# A minibinder against archaeal NrdR

A phenylalanine on a helix near the target's C-terminus marked this site, with a proline and an arginine close by and two binder helices lying against it. The target was the transcriptional repressor NrdR from Archaea (possibly a single domain of it), and the starting design was a 74-residue helical minibinder.

Target sequence: MRCPYCNSEESKTLETRDSPENTTRRRKECIKCSKRYTTYEYLETIELMVRKKDGQLQRFDVNKIIRGLQKACEKRPVTMNQINELAEQVRQDLVLKGTQEVLSRDIGDSIMAHLKKVDRVAYIRFASVYKQFAEPEDFRRLLSEVKKQ

Starting binder sequence: DEPDDFFDRFLSDEVAVLMMKVISVMLERIEENPDDEFIDRLIELVARNYRAVYKSDDPEERLRALIEEIKRAQ

Modelled complex:
Amino acid sequence: MRCPYCNSEESKTLETRDSPENTTRRRKECIKCSKRYTTYEYLETIELMVRKKDGQLQRFDVNKIIRGLQKACEKRPVTMNQINELAEQVRQDLVLKGTQEVLSRDIGDSIMAHLKKVDRVAYIRFASVYKQFAEPEDFRRLLSEVKKQ
Amino acid sequence: DEPDDFFDRFLSDEVAVLMMKVISVMLERIEENPDDEFIDRLIELVARNYRAVYKSDDPEERLRALIEEIKRAQ
Repeated sequence: MRCPYCNSEESKTLETRDSPENTTRRRKECIKCSKRYTTYEYLETIELMVRKKDGQLQRFDVNKIIRGLQKACEKRPVTMNQINELAEQVRQDLVLKGTQEVLSRDIGDSIMAHLKKVDRVAYIRFASVYKQFAEPEDFRRLLSEVKKQ
Repeated sequence: DEPDDFFDRFLSDEVAVLMMKVISVMLERIEENPDDEFIDRLIELVARNYRAVYKSDDPEERLRALIEEIKRAQ
């Protein structure tokens, strides 16, 4: 950051304040000219898009994940804080892929990986739909998973 | 149906929520009556209806009926 008056790169920070919108305000004084100025630091917004099979894009909505997790975790010893943290971990996995577009499959795979570590029954409920169970053997494996400790 | 579109329906679609509820009710009934023959009957009922849901014009109605049938099963 260069001084807006003399273009010097040397400054000292007099004050730093955070805001509730993830914005950092800094009051600075230029070493060269002694003039004071204010800078704002904002986090760049990362827009994740979900690409559907037909080529359409839909905005990633973390609240859909939270609602699905609430249903998968119904009557399970899983807190709302754990659900919120899991949903954020899913969002972070997708962001770390380094693209602004993800597939629904990427979302489901991330959910399954994290949910398995949180609650086995909730994981199995989710898996039965995500993997499109259809045969009696799919459900027998499900019951075996529930009894396995 | 396409795999990606089905998954999007899962997260926001009442069908997916109902399918998970079927599993929850089935597990409750098995816990109440762990008889092997009863468990086999429930598994066949649920599997048959899951297959039908993927091809149904009204999957929500089918799943709601299935949930009630599981609750009444003997």

All structures were modeled, and every statement about binding is a prediction drawn from the modeled interface, not a measurement. Each trial was built on and compared with the best design so far, called the baseline. Substitutions always refer to the binder.

## The middle of helix 2

Trial 1, I23T, lowered predicted affinity. In helix 2, binder I23 had rested against target R125, S128 and the site's phenylalanine, F139. Threonine hydrogen-bonded to S128 and touched I124 and R125, but no longer reached F139. In this setting, the new bond apparently did not repay the lost nonpolar contact.

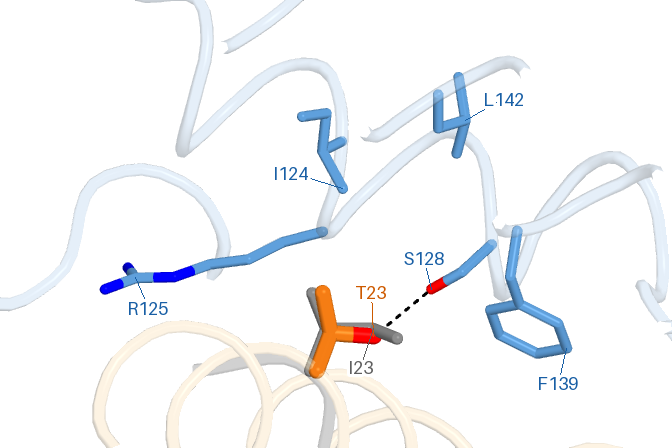
I23T beside target I124, R125, S128 and F139, with the old side chain gray, the new one orange and target residues blue. In every panel, a dashed line is a polar contact in that particular model; only those that persist from model to model count as bonds in the text.

Trial 2, I23L, also scored below the baseline. Leucine kept target S128 and F139 but traded R125 for I124, while binder V17 and Y50 lost contact with target K71 and F133, respectively. The two side chains are equally large, so shape may have mattered.

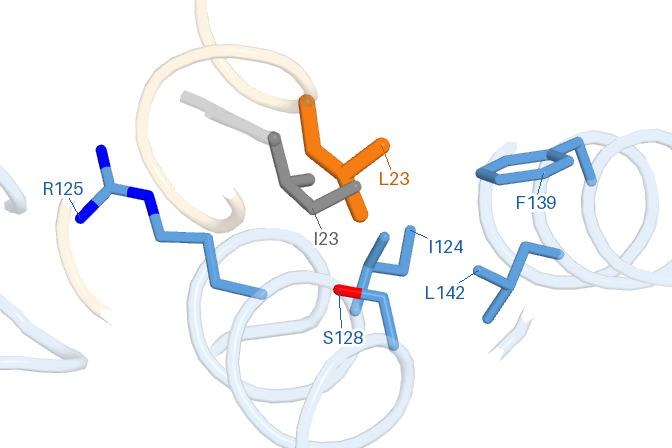
I23L among target I124, R125, S128 and F139.

## Helix 3 near target P136 and R140

Trial 3, E44D, left predicted affinity about the same and was not kept. The shorter acid gave up contact with target P136 for a salt bridge to R140, which binder D40 already engaged. The exchange seems to have been roughly even.

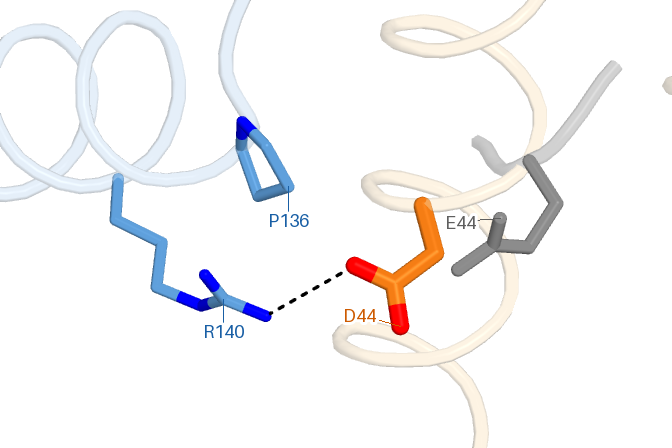
E44D near target P136 and R140.

Trial 4, D40E/I43F, brought a predicted gain and became the baseline. Glutamate retained the salt bridge to target R140, and phenylalanine met the same target residues as isoleucine had: P136, F139, R140 and L143. A broad ring may cover that largely nonpolar patch better, and a longer acid may reach the arginine more easily, but neither substitution was tested alone.

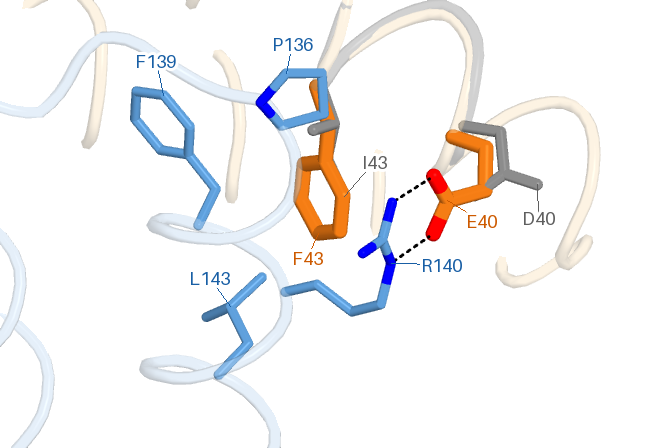
D40E/I43F by target P136, F139, R140 and L143, with the old binder laid onto the new pose.

## Helix 1 and the rim of the interface

Trial 5, F10I, had no clear predicted effect, and the baseline stood. In helix 1, isoleucine still touched target F126 but lost V129. A smaller hydrophobic side chain appeared sufficient here.

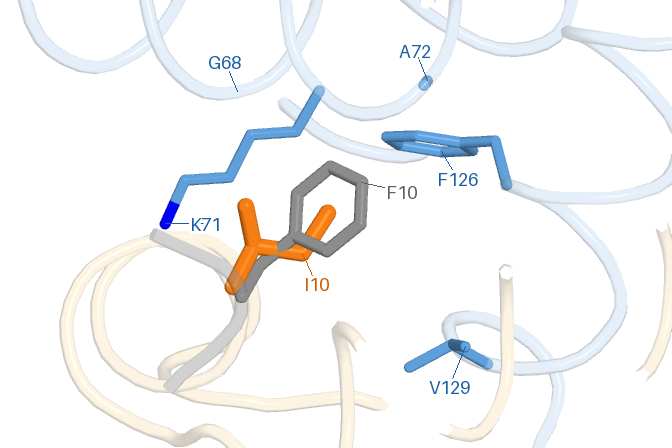
F10I near target F126 and V129.

Trial 6, R51W, was expected to reduce affinity sharply. Binder R51, in helix 3, had formed a salt bridge with target E135 and a hydrogen bond to the backbone of A134. Tryptophan lay against Q132 and A134 but made neither bond, and binder Y54 lost its hold on Q132. This target loop probably needs polar partners more than bulk.

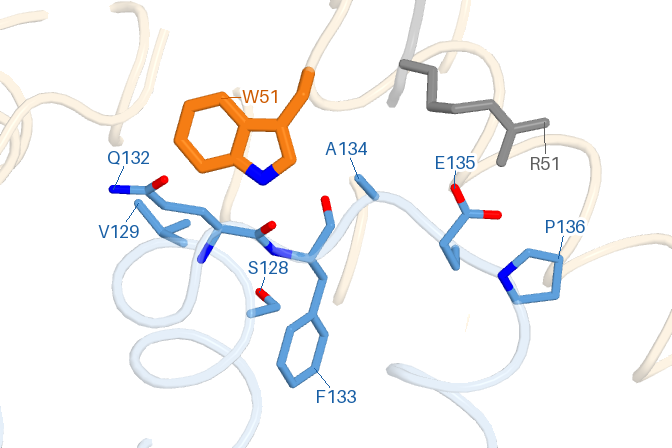
R51W at the target loop holding Q132, A134 and E135.

Trial 7 retried I23L in helix 2 on the newer baseline, for a large predicted loss. Leucine touched the same target residues as isoleucine: I124, R125, S128 and F139. Elsewhere, binder D5 lost a salt bridge to target K52 and binder L27 left V121. The local contacts did not explain so large a drop.

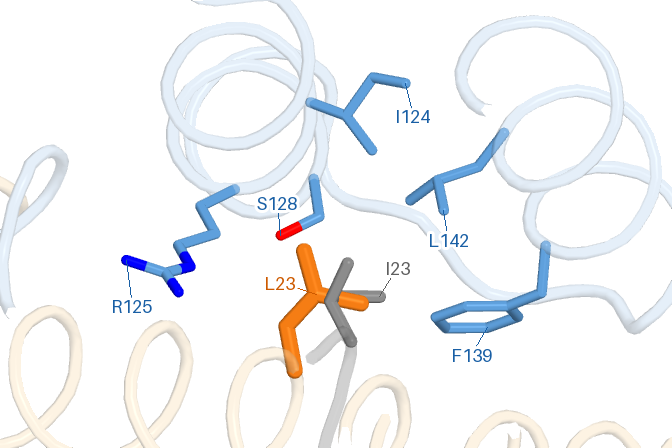
I23L against target I124, R125, S128 and F139.

In trial 8, E44M/Y54W, the predicted effect was negative. Methionine preserved the contact with target P136. Binder Y54, in helix 3, had lain against target Q132 and F133 and hydrogen-bonded to their backbone, whereas tryptophan only grazed Q132. Losing those bonds is the likelier cause, though the pair was not separated.

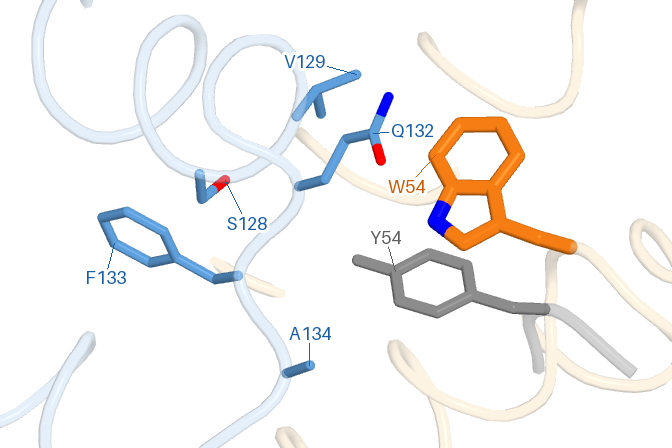
Y54W beside target Q132, F133 and A134.

Trial 9, D4E/F7Y/L11S/Y50F, scored above the baseline and replaced it. In helix 1, binder F7 had touched target I107 and I111. Tyrosine instead lay among V50, Q58, F60, K64, I65 and I107, hydrogen-bonding to the backbone of D61 and, through its own backbone, to S104. Binder F6 and F10 also gained contacts.

In the flanking loops, E4 lost the backbone hydrogen bond to target K52, and S11 touched K64 where leucine had engaged G68 and K71. In helix 3, F50 kept target F139 but lost F133. Tyrosine's combination of ring and hydroxyl plausibly suited its partly polar surroundings, but the gain belongs to the whole set.

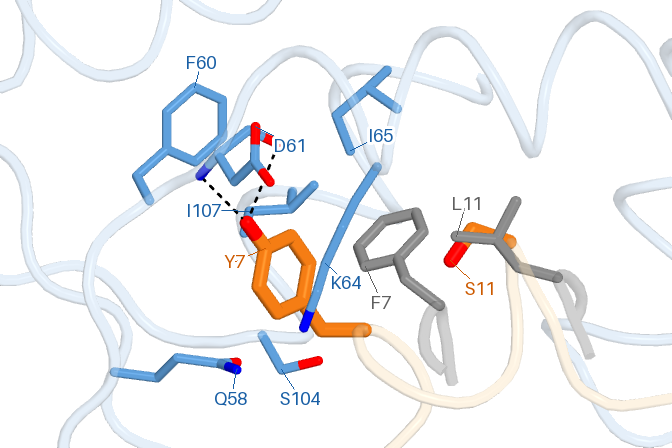
F7Y/L11S with target F60, D61, K64, I65, S104 and I107.

## The face formed by helices 2 and 3

Trial 10, V17I/S24K/F43W/Y54S, scored far below the baseline. The complex could not be modeled with confidence, so the new contacts were unknown. The substitutions altered the binder residues that had touched target K71, hydrogen-bonded to R125, covered the F139 patch and held the Q132 loop. Lysine beside R125 might be repelled, but no single cause could be identified.

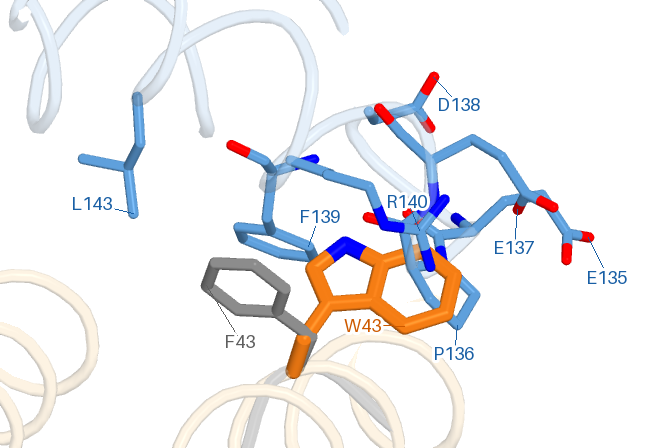
F43W near target P136, F139, R140 and L143, with the variant laid onto the earlier design's pose.

For trial 11, E40N/A47S, predicted affinity was lower. In helix 3, asparagine reduced the salt bridge with target R140 to a hydrogen bond. Serine kept alanine's contacts with E135, P136 and F139, while binder Y54 lost its bonds to the target backbone. Removing the charge, or placing a hydroxyl against nonpolar rings, could each have contributed.

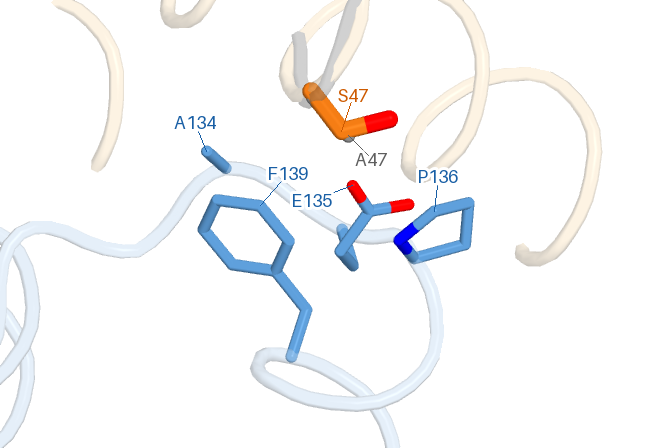
A47S against target E135, P136 and F139.

Trial 12, L27M/F50L, gave a large predicted loss. In helix 2, methionine touched target I124 and L143 just as leucine had. Leucine at binder position 50 only brushed F133 and F139, and binder A47 also lost F139. This suggests that position 50 benefits from a ring's reach, although methionine's flexibility may also have cost something.

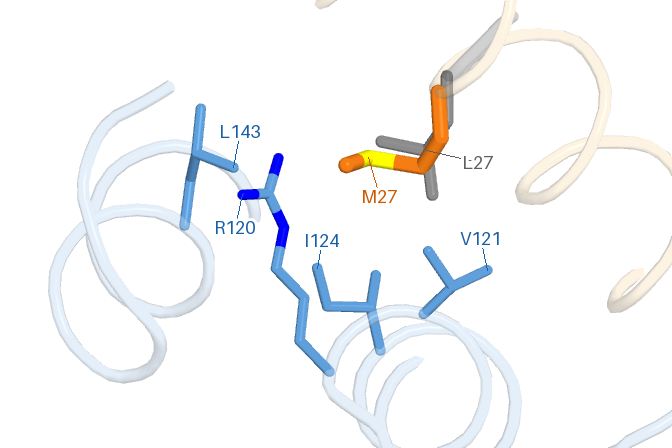
L27M near target I124 and L143.

Trial 13, D5Y/I23V/E44M/A47Y, had a strongly negative predicted effect. In the N-terminal loop, Y5 gave up aspartate's contacts with target K52, K53 and S104. V23 lost S128 and F139, while M44 stayed on P136. Y47 added hydrogen bonds to the backbone of F133 and A134, yet the set failed to improve predicted binding, perhaps because of the losses elsewhere.

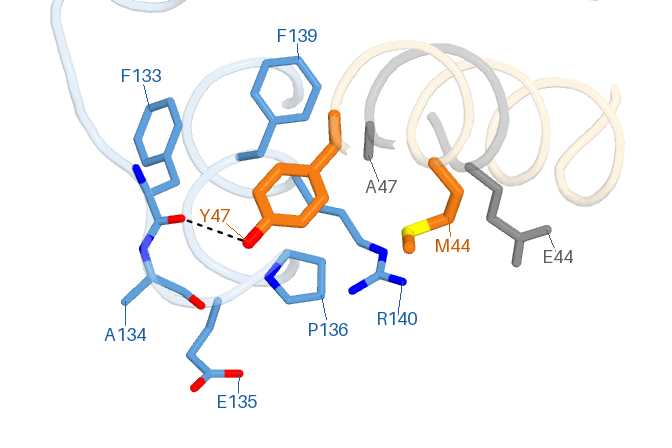
A47Y/E44M near target F133, A134, E135, P136 and F139.

Trial 14, S24L/L27F/E40H/A47Y, was expected to reduce affinity greatly. No reliable placement of the binder emerged. The set removed the hydroxyl that had bonded to target R125 and the acid paired with R140, and it enlarged the side chains facing I124 and P136. Lost polar bonds and crowding are both possible explanations.

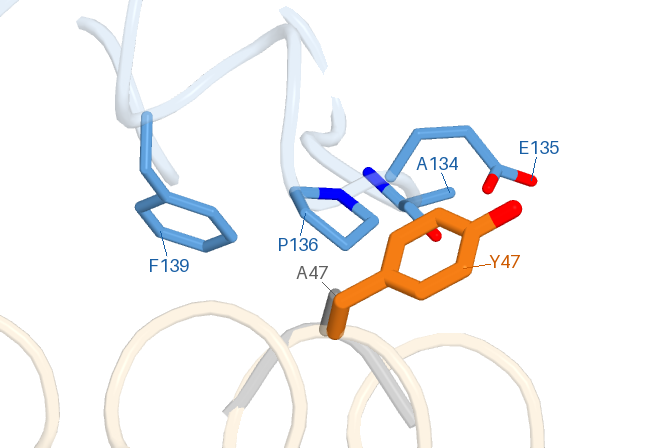
A47Y by target E135, P136 and F139, with the variant laid onto the earlier design's pose.

Trial 15, F43A, lowered predicted affinity. Alanine made only faint contact with target P136, F139 and R140 and none with L143, and binder L27 lost I124 and L143. As a lone substitution, it supported the need for a substantial side chain at this point on helix 3.

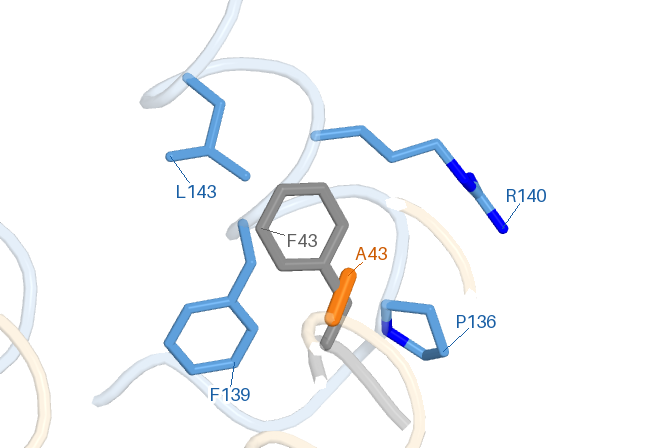
F43A facing target P136, F139, R140 and L143.

Trial 16, Y7R/S24N/L27F/A47G, left predicted affinity far lower. The binder adopted a different pose, in which neither R7 nor N24 had a lasting target partner. F27 lay against target V121, I124 and R125, and G47 merely skimmed R140 and L143. Losing the tyrosine's contacts and putting flexible glycine in a helix may both have unsettled the original arrangement.

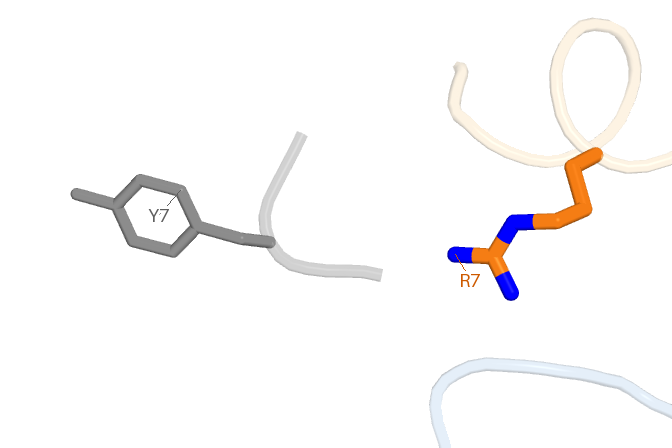
Y7R with the old binder laid onto the new pose, where no target residue is close enough to be drawn.

Trial 17, A16D/I23L/F43K/R51K, produced a large predicted loss. In helix 2, D16 pressed a charge against nonpolar target V129, while L23 kept isoleucine's partners. K43 touched F139 and L143 but lost P136 and R140, and binder E40 lost its salt bridge to R140. K51 still paired with E135 but no longer bonded to the A134 backbone. Charges on nonpolar surface may have added to the cost already seen with L23.

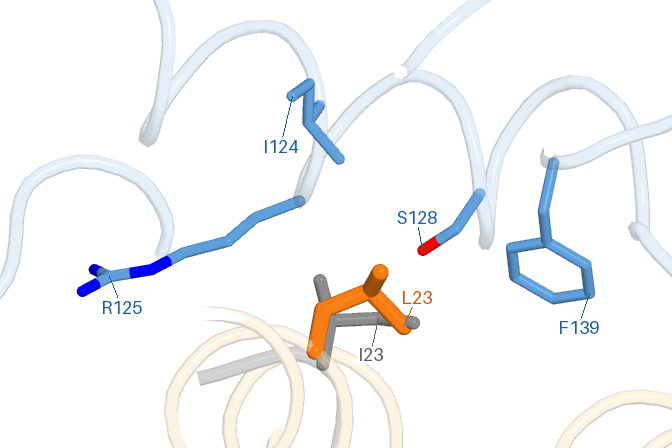
I23L alongside target I124, R125, S128 and F139.

Trial 18 returned to I23T, and this time predicted affinity was higher, making it the new baseline. As in trial 1, threonine hydrogen-bonded to target S128 and gave up F139. Now, however, binder M26 picked up F139 and binder F50 gained F133, although A47 lost F139. With F43 also in place, neighbors may have covered the target ring well enough for the hydrogen bond to pay off.

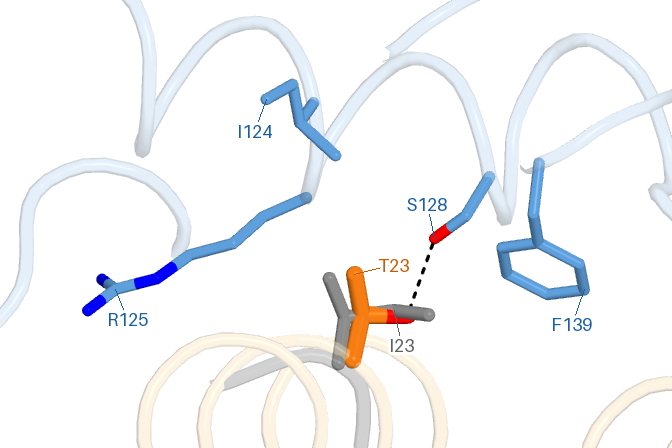
I23T beside target I124, R125, S128 and F139.

## The whole interface

The design from trial 18 was the best overall. It carried D4E/F7Y/L11S/I23T/D40E/I43F/Y50F, its modeled interface was confident, and its predicted affinity was far higher than that of the starting design.

Final binder sequence: DEPEDFYDRFSSDEVAVLMMKVTSVMLERIEENPDDEFIERLFELVARNFRAVYKSDDPEERLRALIEEIKRAQ

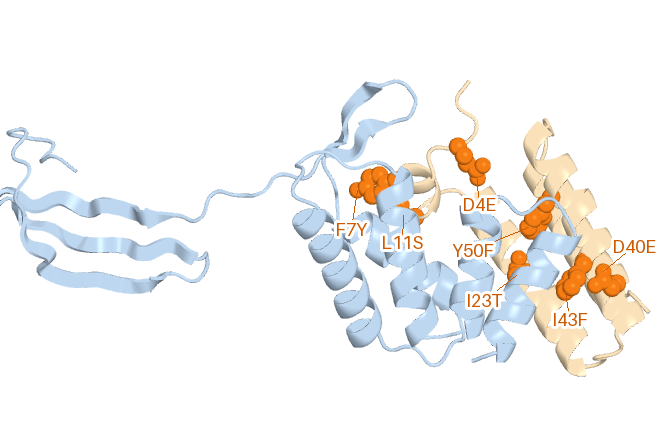
The final complex, with the target pale blue, the binder pale orange and side chains that differ from the start shown as orange spheres.

The predictions favor nonpolar cover around target F139 and its neighbors, supplied by aromatic rings at binder positions 43 and 50, leucine at 27 and a small alanine at 47. On helix 1, they favor tyrosine at 7, reaching target F60, I65 and the D61 backbone, while position 10 tolerated either hydrophobic residue tried. At the edges, they favor an acid at binder position 40 for target R140, arginine at 51 for E135 and the A134 backbone, tyrosine at 54 for the Q132 and F133 backbone, and serine at 24 for R125. Many of these preferences rest on combined substitutions and remain tentative.

The predictions argue against leucine at binder position 23, alanine at 43 and tryptophan at 51 and, less directly, against tryptophan at 54, bulk at 47 and charges on nonpolar surface. They favor threonine at 23, bonded to target S128, only in the later design, so a substitution rejected once can be worth retrying after its surroundings change.